# Reading an interface: a minibinder against FtsZ

The starting design is a helical minibinder of 78 residues that sits against the cell division protein FtsZ from Aeromonadales, mainly through its first and fourth helices. Every structure and outcome here reflects a computed view of the interface, not a lab measurement.

Target sequence: MSDLLFEPAELDCDAINIGVIGVGGCGGNTVNLLADGALPEHVNIVAMNTDAKALQQSRVNTLQLGKILTRGLGAGAQSEIGRQAAEESLDEIRAQLSGADLCFITAGMGGGTGTGAAPVVAQIARELGIMTVAIVTRPFGFEGKLRARAADEGLNTLAEHTDALLVLPNDYLLKVLGAKTPLLQAFTESSRVIQNAVKGLADIIGQTGLINIDFADVRTIMRQQGKAVMGIGLGKGENKVTDATLQALNNPLLEKVELERARGVLLNVVASMDIGLDDFQKIGDQVAACVGEFATVVSGISLDPNLTDSIQVTMIATGIQPQQETIAPSPAQQSASPAQAEPTPEGLDIPAFLRQRKQQ

Starting design: MKRLYEMIREFGEHLFAFLGVSEEDRKEFEKIMESGDIKKTAREGLEFLIEIIRKYIKDPPFAEQVIKSFKKRLRRNR

In silico complex, binder last:
Amino acid sequence: MSDLLFEPAELDCDAINIGVIGVGGCGGNTVNLLADGALPEHVNIVAMNTDAKALQQSRVNTLQLGKILTRGLGAGAQSEIGRQAAEESLDEIRAQLSGADLCFITAGMGGGTGTGAAPVVAQIARELGIMTVAIVTRPFGFEGKLRARAADEGLNTLAEHTDALLVLPNDYLLKVLGAKTPLLQAFTESSRVIQNAVKGLADIIGQTGLINIDFADVRTIMRQQGKAVMGIGLGKGENKVTDATLQALNNPLLEKVELERARGVLLNVVASMDIGLDDFQKIGDQVAACVGEFATVVSGISLDPNLTDSIQVTMIATGIQPQQETIAPSPAQQSASPAQAEPTPEGLDIPAFLRQRKQQ
Amino acid sequence: MKRLYEMIREFGEHLFAFLGVSEEDRKEFEKIMESGDIKKTAREGLEFLIEIIRKYIKDPPFAEQVIKSFKKRLRRNR
């Protein structure tokens, strides 16, 4: 038996440093919930905000943005103030991110600080060479067109600076929580759903889950060119495994034909202690049945003794290419193309690129 | 060292639930974890959990992946 606990050197050490940054009120609330559980040593959690009173209630590390510009009074729902506040604090943001290999940024879009500052934080993370994944909310439809437009502008800017941008509309999160959830409770529970997703991902990537995934696979999945979508499913009771899995697959932002074209899928499960290996395999099989035959699918699970008869399934699908219209080339142009029937050892080239398409 | 012992106990409890480990194997683990020197106990407990992973996960490459991941977790938190 090897004496693995005290082996002297790990030449190919896979220890990665993960940053989790909550920006603004919504983002700060989400990351503050992470303090309720065990915090991995390799995860640096920071709440960034312009509102000093909100930061005083934080149970994680804090960074006040724009101390001179806002004097701790917040951005007044003005995204330009949020942006300028982050730019005032550029060196401090860089210091908080320095040394990370992966950064999660969570924020509520549509307001001032989150909308304005989150893109600045993401830009700094990218300049430092940090793989950057944003998990953000979009406002409810009833909050009005100005708030929706501000959110969309912030999202467009944020997308330029992230490896993956995962948008969770508040209307979608309300459906995940169930139709009977009172609206005030829905805001509170939405933060917990996002926190559970971020914590679960940080655990399996940071090697503190029960079944974990390698960072190399995460990098491959998150850096796929194309659309990225996060699906979330919650389950309780007798059918919790099936219910959560189907709910995660039925994100209204993701059509079934788009999921079949995904090039990468990352599956994370956080579950009560009664969930077993057969359940985990069933979840994986159900997800694999919905994606292309050659998609990279990785999955991990954490068991949480504080959960009772419940499960949260989180799926990230990436590399979703938009359908493109075919343009028929001219006959003269077609004659210059290498023929697909080029002599190869028996048609394997054609079956090779046709294998991405499911047989059935 | 106390942290390592607690990590092994916690992982064991989660692993036993996840794999549906028999009551007899659970009792043997408890016997090991209640014995003498905490350093020897942690080592023997870990070796037992590795045996459990290999016994209950029928896909050997997957079993070794789980073992490797668990060892990495312990090194990061020693």

On binder helix 1, Phe18 nestles into a hydrophobic patch that includes target Leu210, Ile211, Leu277 and Phe280. Helix 4 runs along the target's stretch from Gly206 to Asn212, while binder Leu4, Leu46 and Leu74 meet Leu5 in the target's N-terminal segment. Each mutant is made from the running best, initially this design, and compared with it.

## 1. K72E

Binder Lys72, on helix 4, only grazes target Gln207 and Asp214. Where does the K72E mutant land relative to the running best? Below it in the predictions, so lysine stays.

The mutant has no reliable modelled placement. A plausible cause is repulsion between the new glutamate and the target's Asp214.

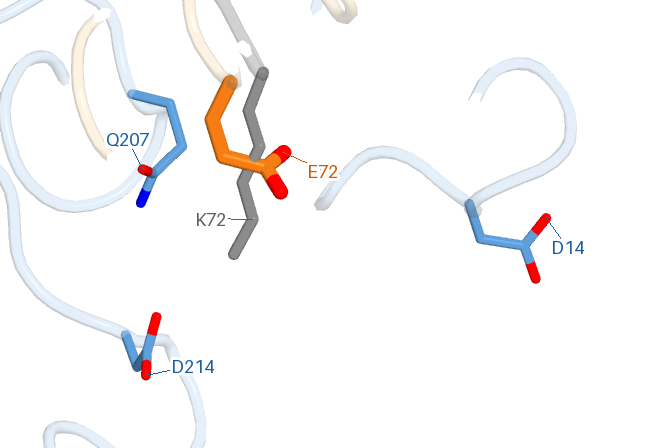
K72E is shown with the old side chain in gray, the new one in orange, and target Asp14, Gln207 and Asp214 in blue. Each close-up shows one of several predicted models, with close polar atoms joined by dashes; a bond that most other predictions lack is treated as absent in the text.

## 2. F62V

Binder Phe62, also on helix 4, rests against target Ile211. Is predicted binding stronger or weaker with F62V? Much weaker, and the swap is dropped.

No convincing arrangement of the complex emerges. Valine is still hydrophobic, but probably too short to cover the surface the ring reaches.

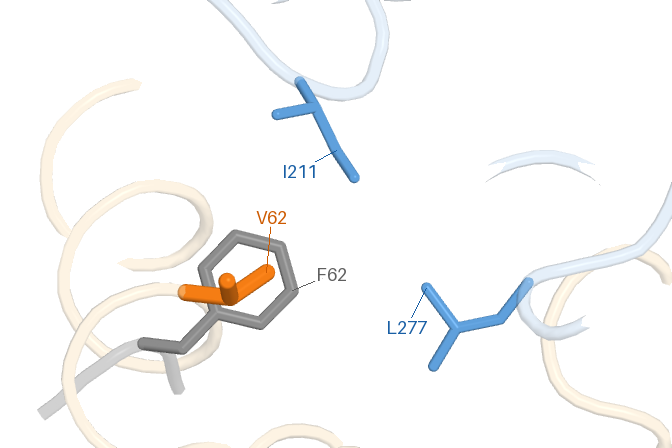
F62V is shown beside target Ile211 and Leu277.

## 3. K72G

K72G removes the binder side chain that brushes target Gln207 and Asp214. Does it help or hurt? Neither, by the prediction, so the running best stands.

Gly72 still skims target Gln207. Elsewhere, binder Lys68 gains a salt bridge to target Asp214, Phe62 reaches target Phe280 and Ser69 bonds to the backbone of target Asn212, while binder Arg73 loses its packing against target Thr208. Losing the lysine seems tolerable, which suggests that the negative charge is the trouble in K72E.

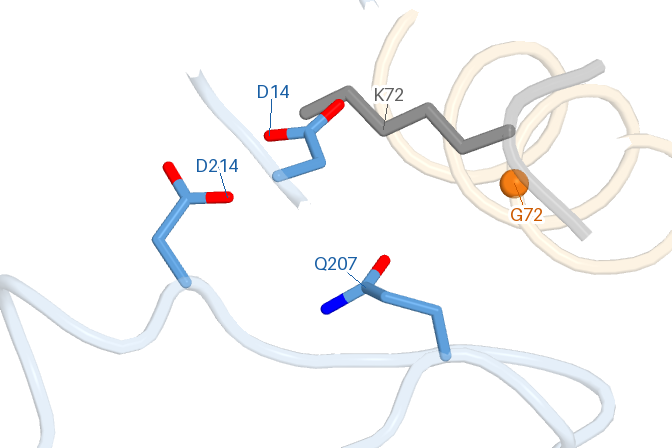
K72G appears with target Asp14, Gln207 and Asp214.

## 4. R73L

Binder Arg73, on helix 4, lies against target Thr208 and hydrogen-bonds to its backbone. How would you describe the impact of R73L on predicted binding? Strongly negative, most likely, so arginine remains.

The binder's position becomes uncertain. Leucine's side chain can pack but cannot donate a hydrogen bond, which this loop's backbone probably calls for.

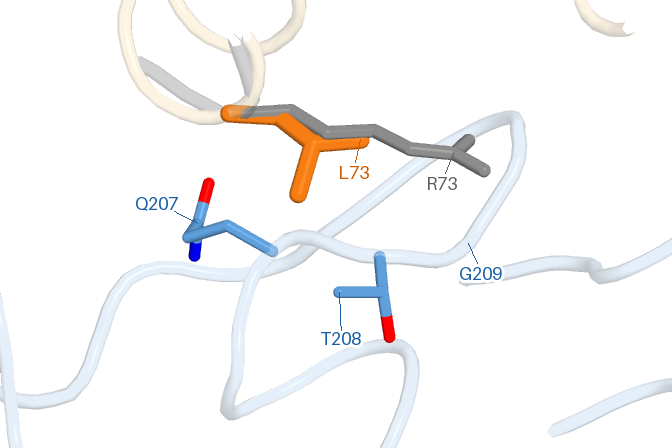
R73L is laid onto the earlier design's pose, near target Gln207, Thr208 and Gly209.

## 5. R78F

Arg78, the binder's C-terminal residue, has no lasting contact with the target. With R78F, would the binder be expected to hold on more firmly? No, about as firmly as before, and the swap is not carried forward.

Phenylalanine finds no steady partner either, which may be why exchanging a charge for a ring matters so little.

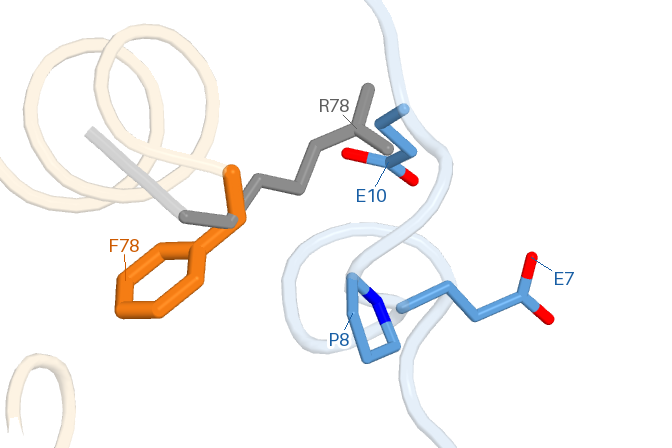
R78F is shown near target Glu7, Pro8 and Glu10, with the old binder laid onto the new pose.

## 6. F18Y

Binder Phe18 sits among target Leu210, Ile211, Gly276, Leu277, Phe280, Ile301 and Leu303, and shares a backbone hydrogen bond with Leu277. What is your call on F18Y: keep, cut or indifferent? Cut; predicted binding worsens sharply.

The mutant cannot be placed with confidence. Tyrosine adds only a hydroxyl, but in a snug hydrophobic pocket that group probably lacks both room and a hydrogen-bonding partner.

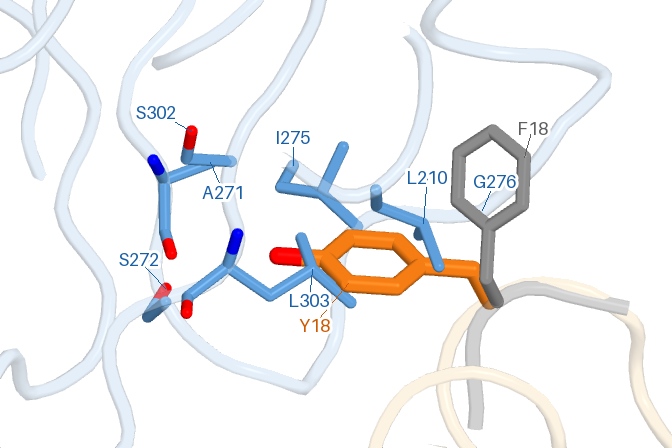
F18Y is laid onto the earlier design's pose, among target residues including Leu210, Ile275, Gly276 and Leu303.

## 7. H14I

Binder His14, on helix 1, leans on target Met273. Where does H14I land against the running best? Far below it in the predictions, so histidine stays.

There is no trustworthy pose to explain the drop. One possibility is that a flat ring fits here where a branched side chain does not.

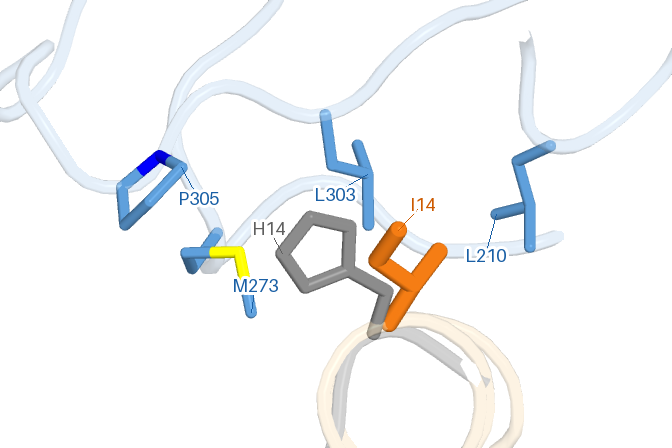
H14I is overlaid on the earlier design's pose, with target Leu210, Met273, Leu303 and Pro305.

## 8. A17F

One helical turn along, binder Ala17 also touches target Met273. Which word suits the predicted binding of A17F, stronger or weaker? Weaker, and alanine is retained.

The modelled complex is left ill-defined. A bulky ring may crowd a place where a methyl group already reaches the target.

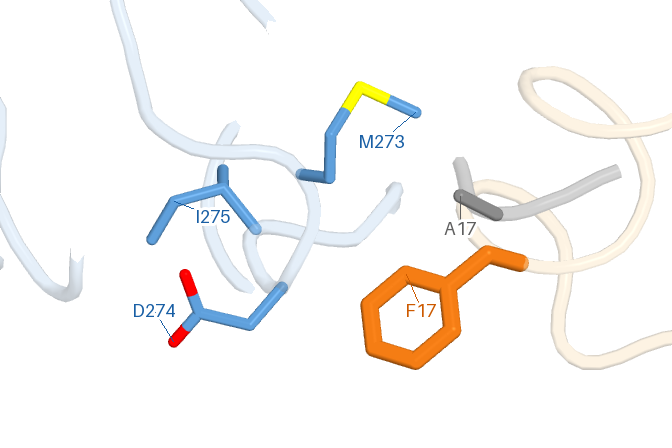
A17F is shown beside target Met273, Asp274 and Ile275.

## 9. Q65R

Binder Gln65, on helix 4, makes only glancing contact with target Asn212. Does Q65R help or hurt? It helps predicted binding, and this mutant becomes the running best.

Arg65 hydrogen-bonds to the backbone of target Asn212, although binder Arg76 no longer rests on target Gln207. Arginine's extra length probably brings its hydrogen-bond donors within reach of the backbone.

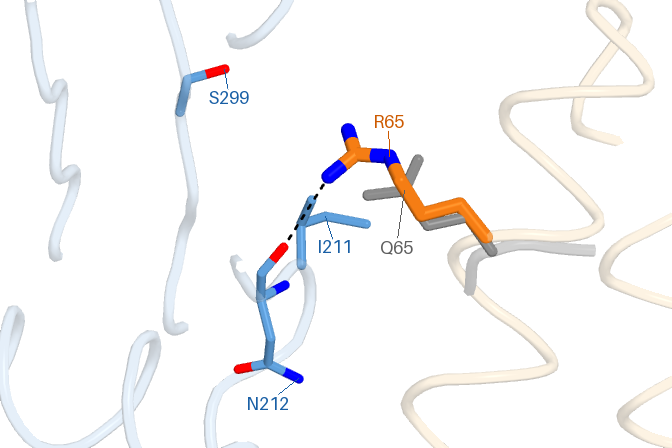
Q65R appears with target Ile211, Asn212 and Ser299.

## 10. V66Y

Next door, binder Val66 presses against target Ile211. What impact would you expect V66Y to have on binding? Very negative, most likely, according to the prediction, so valine stays.

No dependable pose results. Tyrosine is probably too large for the gap between helix 4 and the target loop.

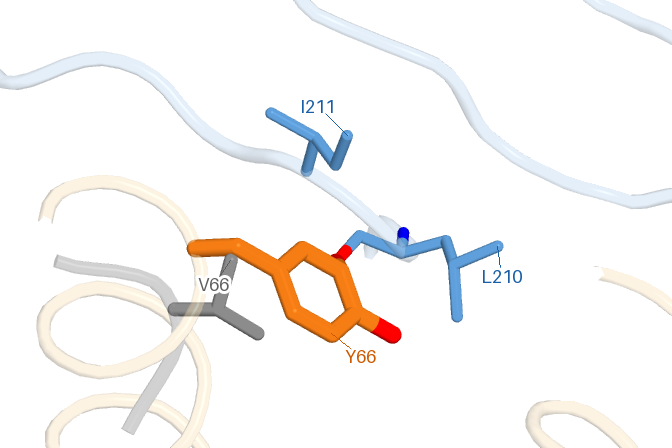
V66Y is shown next to target Leu210 and Ile211.

## 11. V66E

V66E puts a carboxylate at the same contact between binder Val66 and target Ile211. Would the binder hold on more firmly? No, it is predicted to hold far less firmly, and valine stays again.

Here too the placement is unresolved. Burying a charge against isoleucine is likely costly, and the two swaps together suggest a need for something both compact and nonpolar.

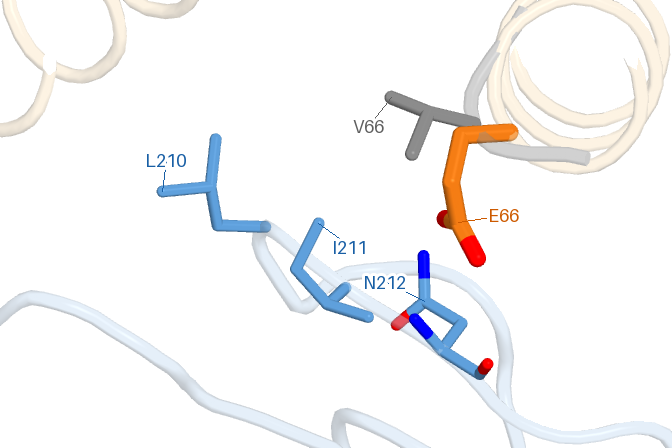
V66E is laid onto the earlier design's pose, beside target Leu210, Ile211 and Asn212.

## 12. R73Q

In the running best, binder Arg73 lies along target Gln207 and Thr208 and bonds to the latter's backbone. Is R73Q one to keep, cut or shrug at? Cut; computed binding worsens.

Gln73 retains the packing, but its hydrogen bonds go to the backbone of target Gln207 and Gly209. Unlike leucine, glutamine can donate to the loop, yet it apparently cannot replace arginine's reach or charge.

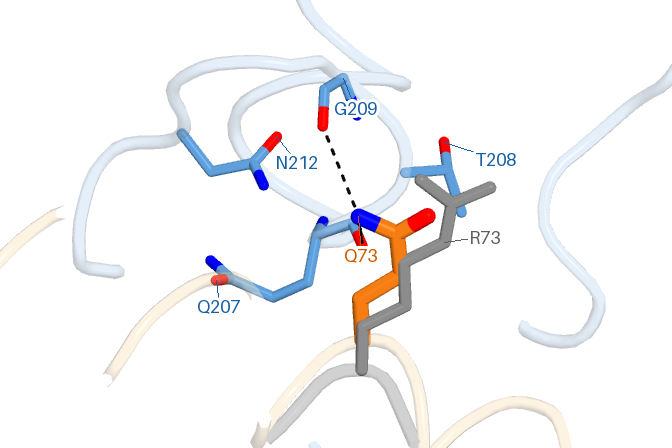
R73Q appears with target Gln207, Thr208, Gly209 and Asn212.

## 13. R65I

Binder Arg65 hydrogen-bonds to the backbone of target Asn212. Where does R65I fall relative to the running best? Below it in the predictions, so Arg65 is kept.

Ile65 makes no consistent contact, and the binder shifts. Its Ser69 loses a bond to target Gln207 and gains one to the backbone of Asn212. Binder Arg3 loses its salt bridge to target Glu41, and binder Arg73 its bond to target Thr208. A long donor at position 65 may therefore help steady the wider interface.

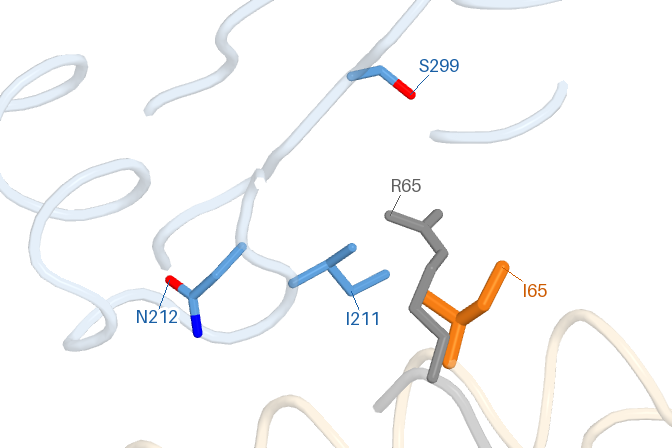
R65I is shown near target Ile211, Asn212 and Ser299.

## 14. R78Q

In the running best, binder Arg78 now rests on target Phe6. Is modelled binding stronger or weaker with R78Q? Stronger, making Q65R+R78Q the running best.

Gln78 lies against target Leu4, Leu5 and Phe6 and hydrogen-bonds to the backbone of Leu5 and Phe6. Binder Arg43 and Leu74 gain packing on this segment, while binder Lys72 loses a salt bridge to target Asp214 and binder Arg76 leaves target Ile16. An amide can both donate and accept hydrogen bonds, which probably suits exposed backbone. The phenylalanine side chain, tried on the starting design, offers neither.

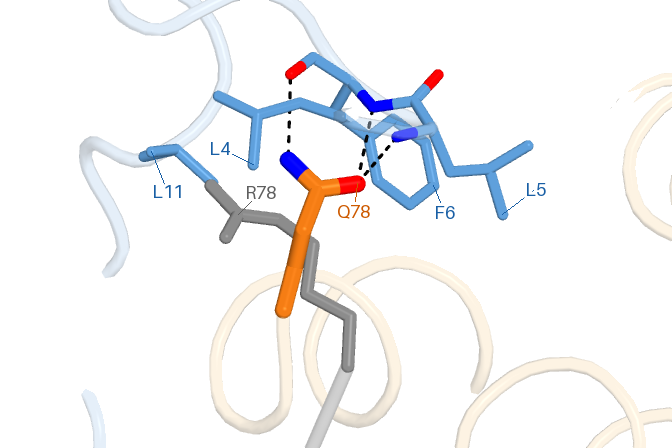
R78Q is shown with target Leu4, Leu5, Phe6 and Leu11.

## 15. L46A

Binder Leu46, on helix 3, now contacts target Phe6. Does L46A help or hurt? It helps in the prediction, and joins Q65R+R78Q in the running best.

Ala46 still touches target Phe6. Binder Arg43 gains a hydrogen bond to the backbone of target Leu5, Arg75 meets target Pro8, and Lys72 regains its salt bridge to target Asp214. Binder Leu4 and Lys39 part from target Leu5 and Asp3, respectively. The smaller side chain may give the target's N-terminal segment room to settle.

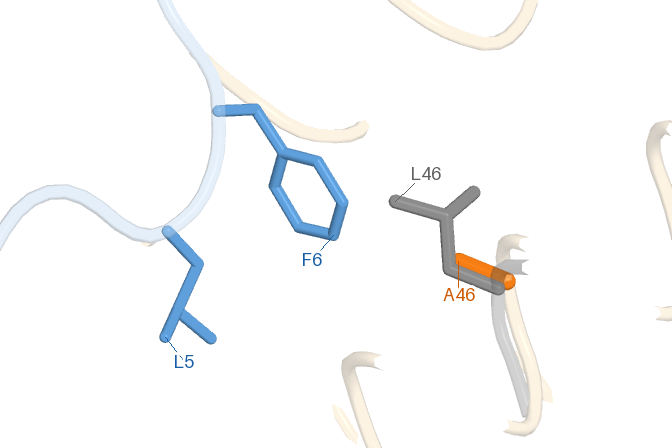
L46A appears beside target Leu5 and Phe6.

## 16. A42V

Binder Ala42, also on helix 3, scarcely reaches target Leu5 and Phe6. How would you describe the impact of A42V on predicted binding? Negligible, most likely, so alanine stays.

Val42 packs against both residues and binder Leu4 picks up target Phe6, but binder Arg76 loses its bond to the backbone of target Gly206. The gains and the loss may simply cancel.

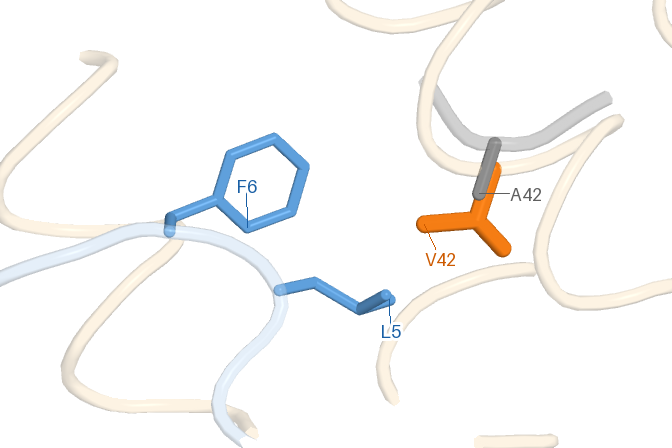
A42V is shown next to target Leu5 and Phe6.

## What this target wants from a binder

The best design of the series is L46A+Q65R+R78Q. It ranks far above the start, and its interface is predicted with confidence.

Final design: MKRLYEMIREFGEHLFAFLGVSEEDRKEFEKIMESGDIKKTAREGAEFLIEIIRKYIKDPPFAERVIKSFKKRLRRNQ

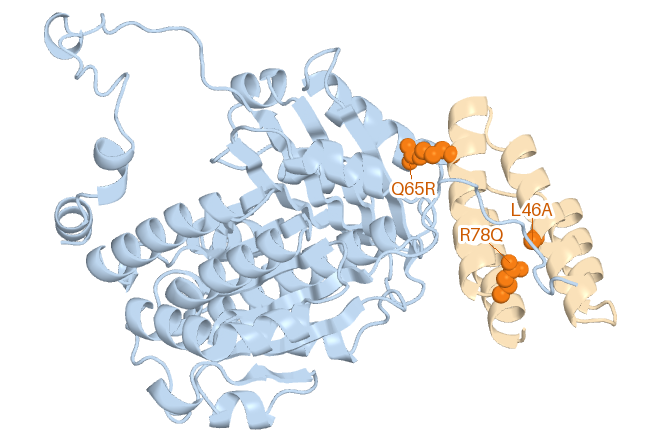
The whole final complex shows the target in pale blue and the binder in pale orange, with the side chains changed by L46A+Q65R+R78Q as orange spheres.

The predictions favor a closely fitted hydrophobic center: binder Phe18 in the pocket around target Leu210 and Leu277, with large Phe62 and compact Val66 against target Ile211. Beside target Met273, they prefer histidine at binder position 14 and a small residue at 17.

Around that center, they favor side chains that hydrogen-bond to target backbone. Binder Arg73 reaches target Thr208, Arg65 reaches target Ser299 in the final model, and Gln78 engages target Leu5 and Phe6, with a small residue at binder position 46 nearby.

On the binder, the predictions argue against a hydroxyl on the ring at 18, isoleucine at 14, added bulk at 17 or 66, a shortened side chain at 62, negative charge at 66 or 72, and giving up the arginine at 65 or 73.